Questions and answers on a nanobody for an anti-sigma factor antagonist

The target is an anti-sigma factor antagonist from Clostridia, and the binder is a nanobody, a single antibody domain that reaches its target mainly through three loops, CDR1, CDR2 and CDR3. The site poses a mixed chemical problem. Target helices present greasy side chains such as Leu63, Ile94 and Leu97 beside the positive charges of Arg29, Arg65 and Arg67, with glycines at Gly60, Gly64 and Gly93 leaving little side chain to grip. Glu71 and Glu98 add negative charge. A binder has to satisfy both the oily patches and the charges.

No laboratory measurement stands behind what follows: the structures are computed, and each effect is called from a structure prediction model's interface score. Residues are numbered sequentially along each chain shown.

Target sequence: MPVTIETNGSTMTARLSGELDHHHTQKLREEIDRSVQKERPARLALDFSGVEFMDSSGIGLVLGRYRMMQELNGKLVLRAMPPHIRRVMRVAGIGSLEIEEESCV

Starting nanobody: EVQLVESGGGLVQAGGSLRLSCAASGSTSDFFLMRWYRQAPGKQRELVASITDRGNTLYVDSVKGRFTISRDNAENTLYLQMNSLKPEDTAVYYCWDFVYSGSDEVYWGQGTQVTVSS

The two are predicted to dock like this:
């Protein structure tokens, strides 16, 4: 599954879609990380509006990108999470990291 | 490869205390996030407590005020102090680590049994 990456000012948005599982996350991670390392945005937003399913591999994608942005002194933002994805995040304890969230925008 | 070994479990009376430890061995890595999970017989494994490398903690409501998670970064060791134990705390307790390493690796321990008698 391709990821769409856009940069607007100091914010990079990675639009995710489909299934975030073992089969799909490796390529997504590589594309996001390459773009972030090249552009070094102040904010990386992960947009979940097109995500249909997410398992532990998807949680790993979030955690790894959070750590990466900390190393760059930037911020990770979780954007447009559908209710079922938000529930997966809550059960996985993502709230313990105080990651910024943006609804629907 | 990282291996996680839990210890400190056992049988204790209600109201008692136990301290669980989880030692990480193998390749020494940057442990970003460490957690305790537990699984009671016939139930799903559930998060108990979480701690980051910066010391931020999270507890599920059922253990707040009774359990304390801590870590020793120099020794790569995770702890869970369990006070005022109740029979419903009976479960196998699992150590869990997330290592940021380009492949976003998660490690589980083998578990340690905690049994709280009424």
């Amino acid at each position: 599954m391709p990821v769409t990456i856009e940069t607007n000012g100091s914010t990079m948005t990675a639009r995710l879609s489909g299934e975030l599982d073992h089969h799909h996350t490796q390529k997504l991670r590589e594309e996001i990380d390459r773009s972030v390392q090249k552009e070094r945005p102040a904010r990386l937003a992960l947009d979940f509006s097109g995500v249909e399913f997410m398992d532990s591999s998807g949680i790993g994608l979030v955690l790894g990108r959070y750590r990466m942005m900390q190393e760059l002194n930037g911020k990770l933002v979780l954007r447009a999470m559908p209710p079922h994805i938000r529930r997966v995040m809550r059960v996985a304890g993502i709230g313990s990291l105080e990651i910024e969230e943006e609804s629907c925008v | 490869e990282v291996q996680l070994v839990e210890s400190g479990g056992g049988l204790v009376q209600a109201g008692g205390s136990l301290r669980l430890s989880c030692a990480a061995s193998g390749s020494t890595s940057d442990f970003f996030l460490m957690r305790w999970y537990r699984q009671a017989p016939g139930k799903q494994r559930e998060l108990v407590a979480s701690i980051t490398d910066r010391g931020n903690t999270l507890y599920v409501d059922s253990v707040k005020g009774r359990f304390t998670i801590s870590r020793d970064n120099a020794e790569n060791t995770l702890y869970l102090q369990m006070n005022s134990l109740k029979p419903e705390d009976t479960a196998v307790y699992y150590c869990w680590d997330f290592v940021y390493s380009g492949s976003d690796e998660v490690y589980w321990g083998q578990g340690t049994q905690v049994t709280v008698s009424s």

Q: The starting design is the first running best, and the model gives no reliable view of its contacts. In CDR3, what does the edit Ser103 to Pro do?

A: The edit is predicted to be damaging, so the starting design stays the running best. Contacts remain unclear with proline too. Proline is more rigid than serine, which may suit this loop poorly, but no contact is there to confirm it.

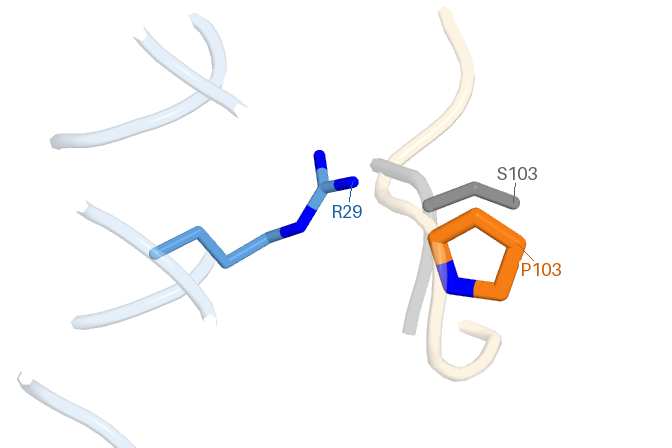
Ser103 to Pro in the binder's CDR3, with the old side chain gray, the new one orange and the target's Arg29 blue. The close-ups each come from a single predicted structure, whose polar contacts are dashed; the text goes by what most predictions agree on, which may be fewer bonds.

Q: Moving to CDR2, what follows from Asn56 to Lys, again with no dependable contacts for the old residue?

A: The edit is predicted to be tolerated, with computed binding about level, and the running best is unchanged. Lys56 is modelled in a salt bridge with the target's Glu98. Opposite charges explain that pairing, though it brings no clear predicted gain by itself.

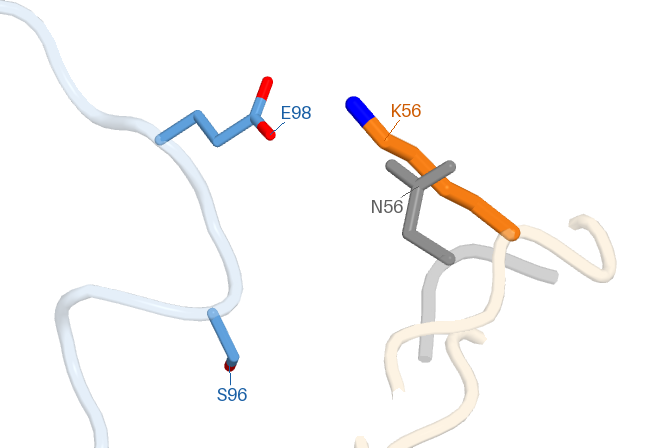
Asn56 to Lys in CDR2, drawn with the target's Ser96 and Glu98.

Q: Asp104 is an acidic residue in CDR3 whose contacts in the running best are not resolved. How does Asp104 to His fare?

A: Computed binding goes down, and the edit is not kept. The histidine's contacts are no clearer. Because the site is rich in arginine, giving up a negative charge is a plausible reason.

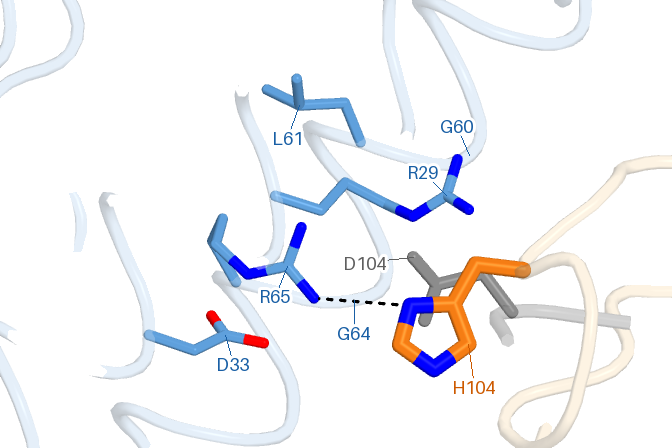
Asp104 to His in CDR3, drawn with the target's Arg29, Asp33, Gly60, Leu61, Gly64 and Arg65.

Q: What if Phe32 to Tyr is made in CDR1, keeping the aromatic ring but adding a hydroxyl group? The old contacts are again uncertain.

A: The variant is expected to be a weaker binder, and the starting design remains the running best. No trustworthy contacts appear for Tyr32. The added polarity may be unwelcome at this position, although the model cannot show where it would sit.

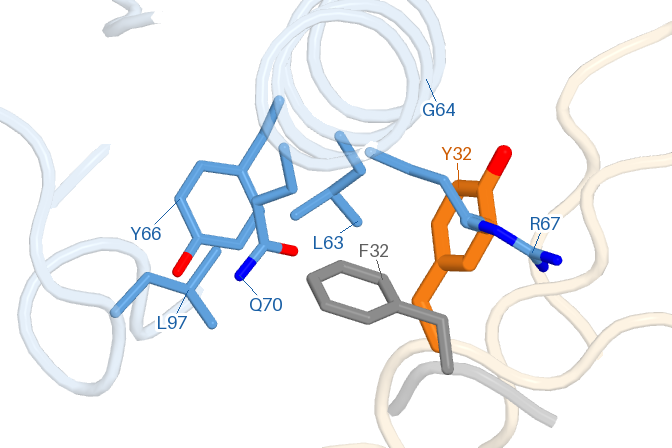
Phe32 to Tyr in CDR1, drawn with the target's Leu63, Gly64, Tyr66, Arg67, Gln70 and Leu97.

Q: This round pairs Phe32 to Leu in CDR1 with Ser50 to Pro in CDR2. Neither old residue has a clear contact. What is the combined effect?

A: The predicted effect is negative, and neither edit is carried forward. Leucine is greasy but lacks the aromatic ring, while proline is rigid; either change could be responsible. With contacts unresolved and the edits made together, the round cannot divide the blame.

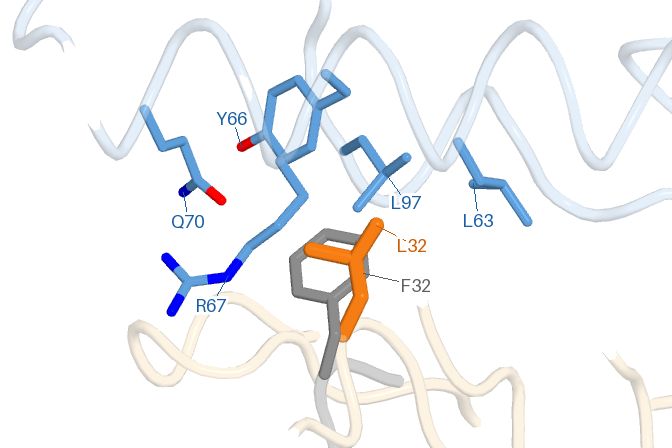
Phe32 to Leu in CDR1, drawn with the target's Leu63, Tyr66, Arg67, Gln70 and Leu97.

Q: Two CDR3 aromatics change at once, Trp96 to Met and Tyr100 to Gln, both without reliable contacts beforehand. Where does that leave the design?

A: It is expected to be a weaker binder, so the running best stands. The new residues have no clear contacts either. Losing two aromatic rings could remove useful surface, but the round does not say which loss matters more.

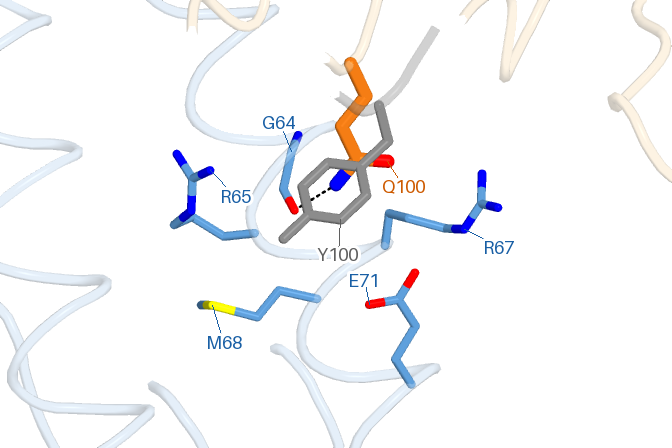
Tyr100 to Gln in CDR3, drawn with the target's Gly64, Arg65, Arg67, Met68 and Glu71.

Q: Now two charged residues are replaced, Arg35 to Phe in CDR1 and Asp53 to Gly in CDR2. Their contacts in the running best are unknown. What is the result?

A: Together the edits are predicted to be damaging, and both are dropped. Nothing dependable can be said about the new contacts. Both changes remove charge, a reasonable suspect at a site with many charged groups, though their shares cannot be separated.

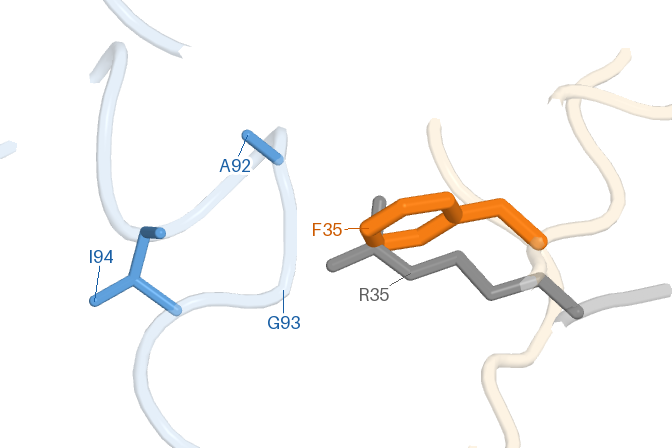
Arg35 to Phe in CDR1, drawn with the target's Ala92, Gly93 and Ile94.

Q: Asn56 to Lys returns, this time alongside Leu58 to Phe, also in CDR2. The old contacts are still unresolved. How does the pair compare with the starting design?

A: Computed binding goes up, and both edits enter the running best. Lys56 lies only lightly against the target's Leu97 and Glu98, while Phe58 rests against Ser96. Since lysine alone was about neutral, the gain probably depends on phenylalanine, either directly or in combination; its larger aromatic surface may help.

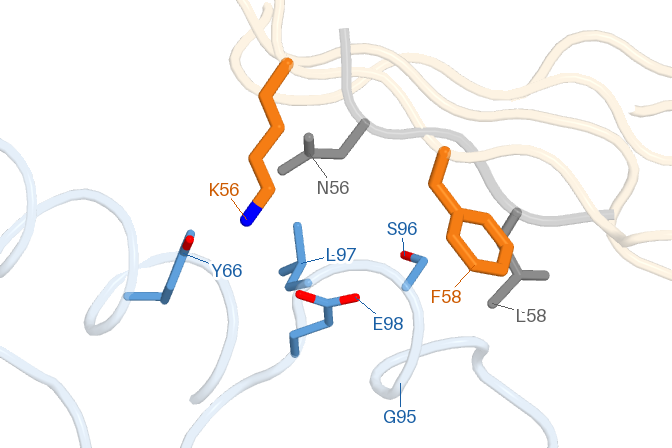
Asn56 to Lys and Leu58 to Phe in CDR2, drawn with the target's Tyr66, Gly95, Ser96, Leu97 and Glu98.

Q: From this new running best, Lys56 goes back to Asn and Gly102 in CDR3 becomes Ser. Lys56 has its light contacts with Leu97 and Glu98, and Gly102 just reaches Arg29. What changes?

A: The pair is predicted to be tolerated, with no clear movement either way, and the running best stays put. Asn56 now has slight contact with Ser96, and the backbone of Ser102 hydrogen-bonds to the target's Arg29. Elsewhere, Arg35 loses its contacts with Gly93, including a hydrogen bond to that residue's backbone, and Trp96 loses Leu63. Gains and losses may offset each other.

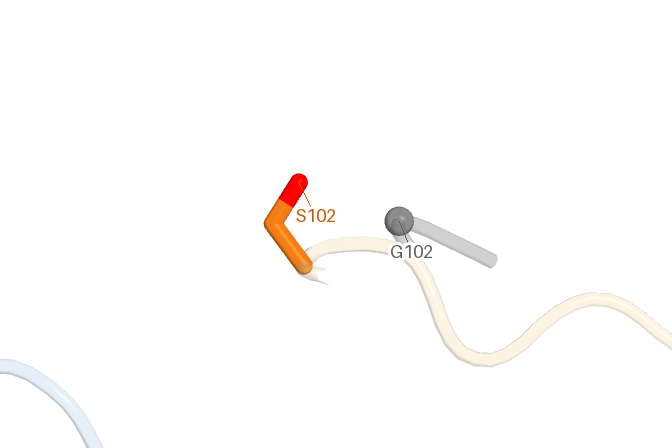
Lys56 to Asn and Gly102 to Ser, with the close-up on Gly102 to Ser in CDR3 and no target residue near enough to draw.

Q: Thr57 in CDR2 has no steady contact with the target. What does Thr57 to Ile do?

A: The edit is predicted to be advantageous and joins the running best. Ile57 still has no steady target contact of its own. Its neighbours do: Arg54 now lies against Gln70, and Lys56 makes fuller contact with Leu97. The benefit may therefore be indirect, but the contacts do not establish how.

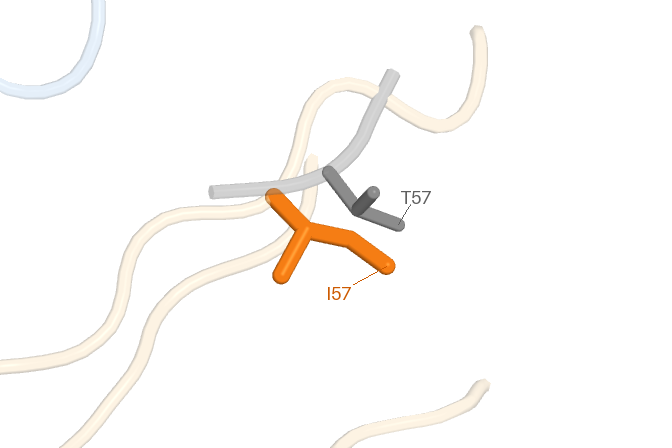
Thr57 to Ile in CDR2, with no target residue close enough to be drawn.

Q: Gly102 to Ser is now tried alone, with Lys56 left in place. Gly102 has only slight contact with Arg29. How does this version compare?

A: It is expected to be a stronger binder than the running best, and serine is kept. The backbone at Ser102 hydrogen-bonds to the target's Arg29. Serine is small yet less flexible than glycine, which may help the loop hold that contact; the serine side chain does not make the bond.

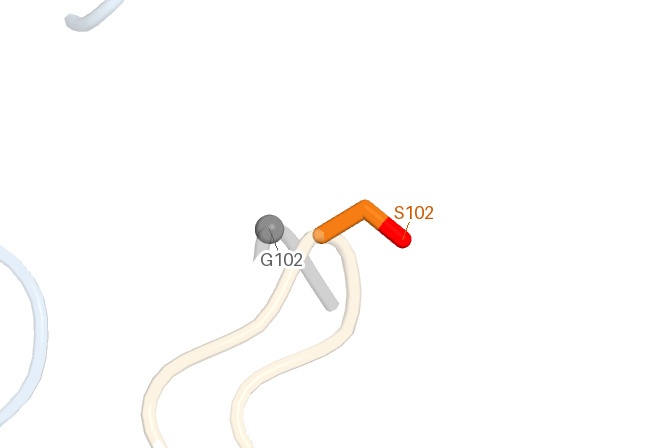
Gly102 to Ser in CDR3, with no target residue close enough to be drawn.

Q: Asp53 to Leu in CDR2 is combined with Phe98 to Val in CDR3. In the running best, Asp53 forms a salt bridge with Arg67, and Phe98 lies against Gly60, Leu63 and Gly64. What happens?

A: Computed binding goes down by a large margin, and neither edit is kept. The model no longer offers a reliable placement for either residue. Leucine cannot pair with arginine's charge, and valine offers less greasy surface than phenylalanine, so both losses may contribute.

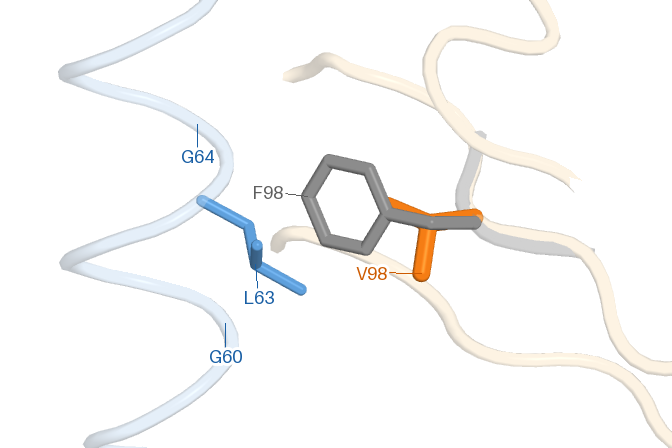
Phe98 to Val in CDR3, laid onto the earlier design's pose, drawn with the target's Gly60, Leu63 and Gly64.

Q: Asp30 to Asn in CDR1 and Arg54 to Lys in CDR2 are gentler in size. Asp30 has a salt bridge with Arg67, and Arg54 touches Gln70. Does the pair hold up?

A: The predicted effect is negative, and the running best is unchanged. Neither Asn30 nor Lys54 keeps a steady target contact. Asparagine is close to aspartate in size but lacks its charge, which fits the lost salt bridge; how much the lysine adds to the decline is unknown.

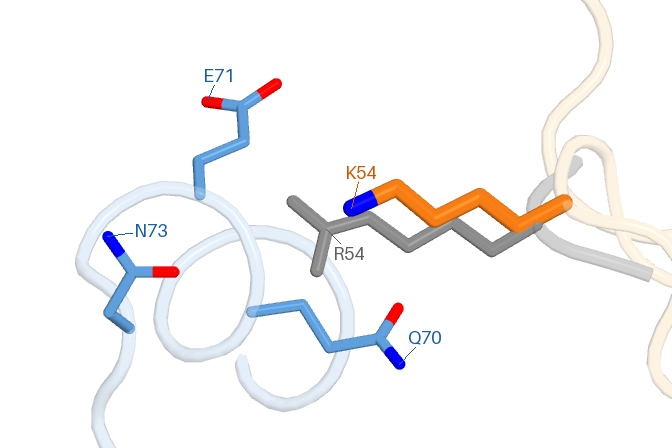
Arg54 to Lys in CDR2, drawn with the target's Gln70, Glu71 and Asn73.

Q: Phe58, which rests against Ser96, is replaced by a small acid in Phe58 to Asp. What is the effect?

A: The variant is expected to be a weaker binder, and phenylalanine stays. Asp58 still contacts Ser96, but Arg54 loses Gln70. Aspartate supplies charge in place of a broad aromatic surface, a likely poor exchange here.

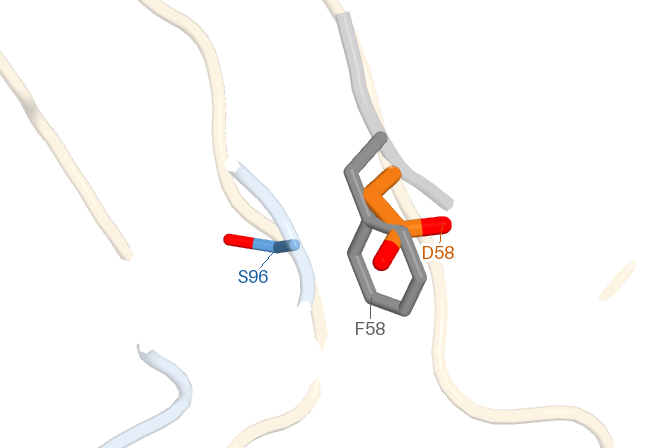
Phe58 to Asp in CDR2, drawn with the target's Ser96.

Q: Phe32 to Trp in CDR1 comes with Ser102 to Asn in CDR3. Phe32 lies against Tyr66 and Arg67, while the backbone at Ser102 hydrogen-bonds to Arg29. What does the model say?

A: Together they are predicted to be severely damaging, and both are rejected. Trp32 keeps Tyr66 and Arg67 and adds Leu63, yet Asn102 has no steady target contact. The lost backbone bond may matter, but tryptophan's bulk could also be at fault. More contact at one position does not guarantee a better design.

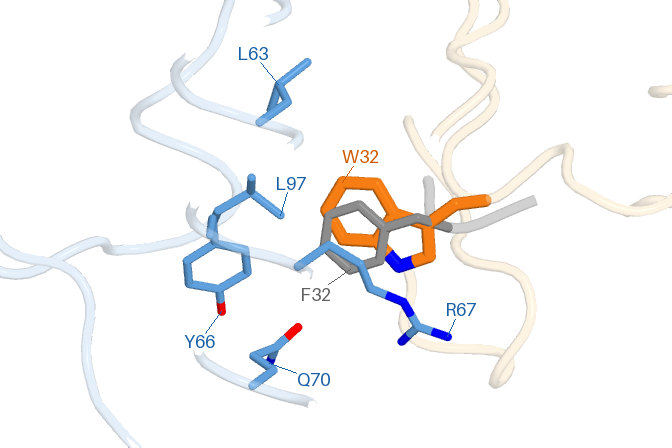
Phe32 to Trp in CDR1, drawn with the target's Leu63, Tyr66, Arg67, Gln70 and Leu97.

Q: Phe31, beside Phe32 in CDR1, has no steady target contact. What comes of Phe31 to Ile?

A: The predicted effect is positive, and isoleucine enters the running best. Ile31 makes no steady contact either, so the contacts do not explain the gain.

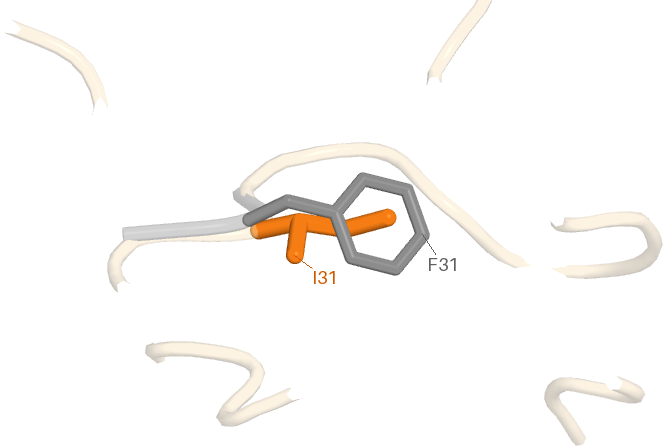
Phe31 to Ile in CDR1, with no target residue close enough to be drawn.

Q: Which design stands at the end?

A: The overall best carries Phe31 to Ile, Asn56 to Lys, Thr57 to Ile, Leu58 to Phe and Gly102 to Ser. It is predicted to be a far stronger binder than the starting design, and its modelled interface is confident.

Best design: EVQLVESGGGLVQAGGSLRLSCAASGSTSDIFLMRWYRQAPGKQRELVASITDRGKIFYVDSVKGRFTISRDNAENTLYLQMNSLKPEDTAVYYCWDFVYSSSDEVYWGQGTQVTVSS

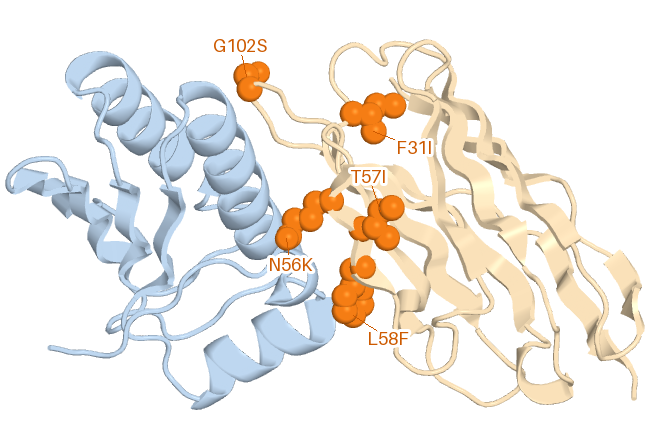
The whole final complex, with the target pale blue, the binder pale orange and the side chains that differ from the start shown as orange spheres.

Q: What does this target want from a binder?

A: The predictions favor acids facing the arginines: Asp30 and Asp53 both pair with Arg67, and Asp104 with Arg29 and Arg65. Every edit that removes one of these acids is predicted to hurt, though only Asp104 is tested alone. Arg35, which hydrogen-bonds to the backbone of Ala92 and Gly93, and Arg54, which lies against Gln70, also look worth keeping, with the caution that both were changed only alongside other residues.

Greasy and aromatic side chains cover the rest. Phe98 sits over Gly60, Leu63 and Gly64, Trp96 and Leu33 meet Leu63, and Tyr100 reaches Gly64, Arg67 and Met68. Phe32 is the best choice seen at its position, since tyrosine alone does worse, as do leucine and tryptophan in combination with other edits. Phe58 is favored over aspartate, and probably over leucine. Lys56 suits Glu98 by charge, but its own contribution appears modest. At position 102, small serine is favored over glycine, while asparagine appears in a much weaker pair. Isoleucine at 31 and 57 helps in the predictions without touching the target.

What to avoid, then, is stripping acids from the arginine-facing positions, trimming the aromatics, or assuming that a bulkier side chain with more contacts must be an improvement.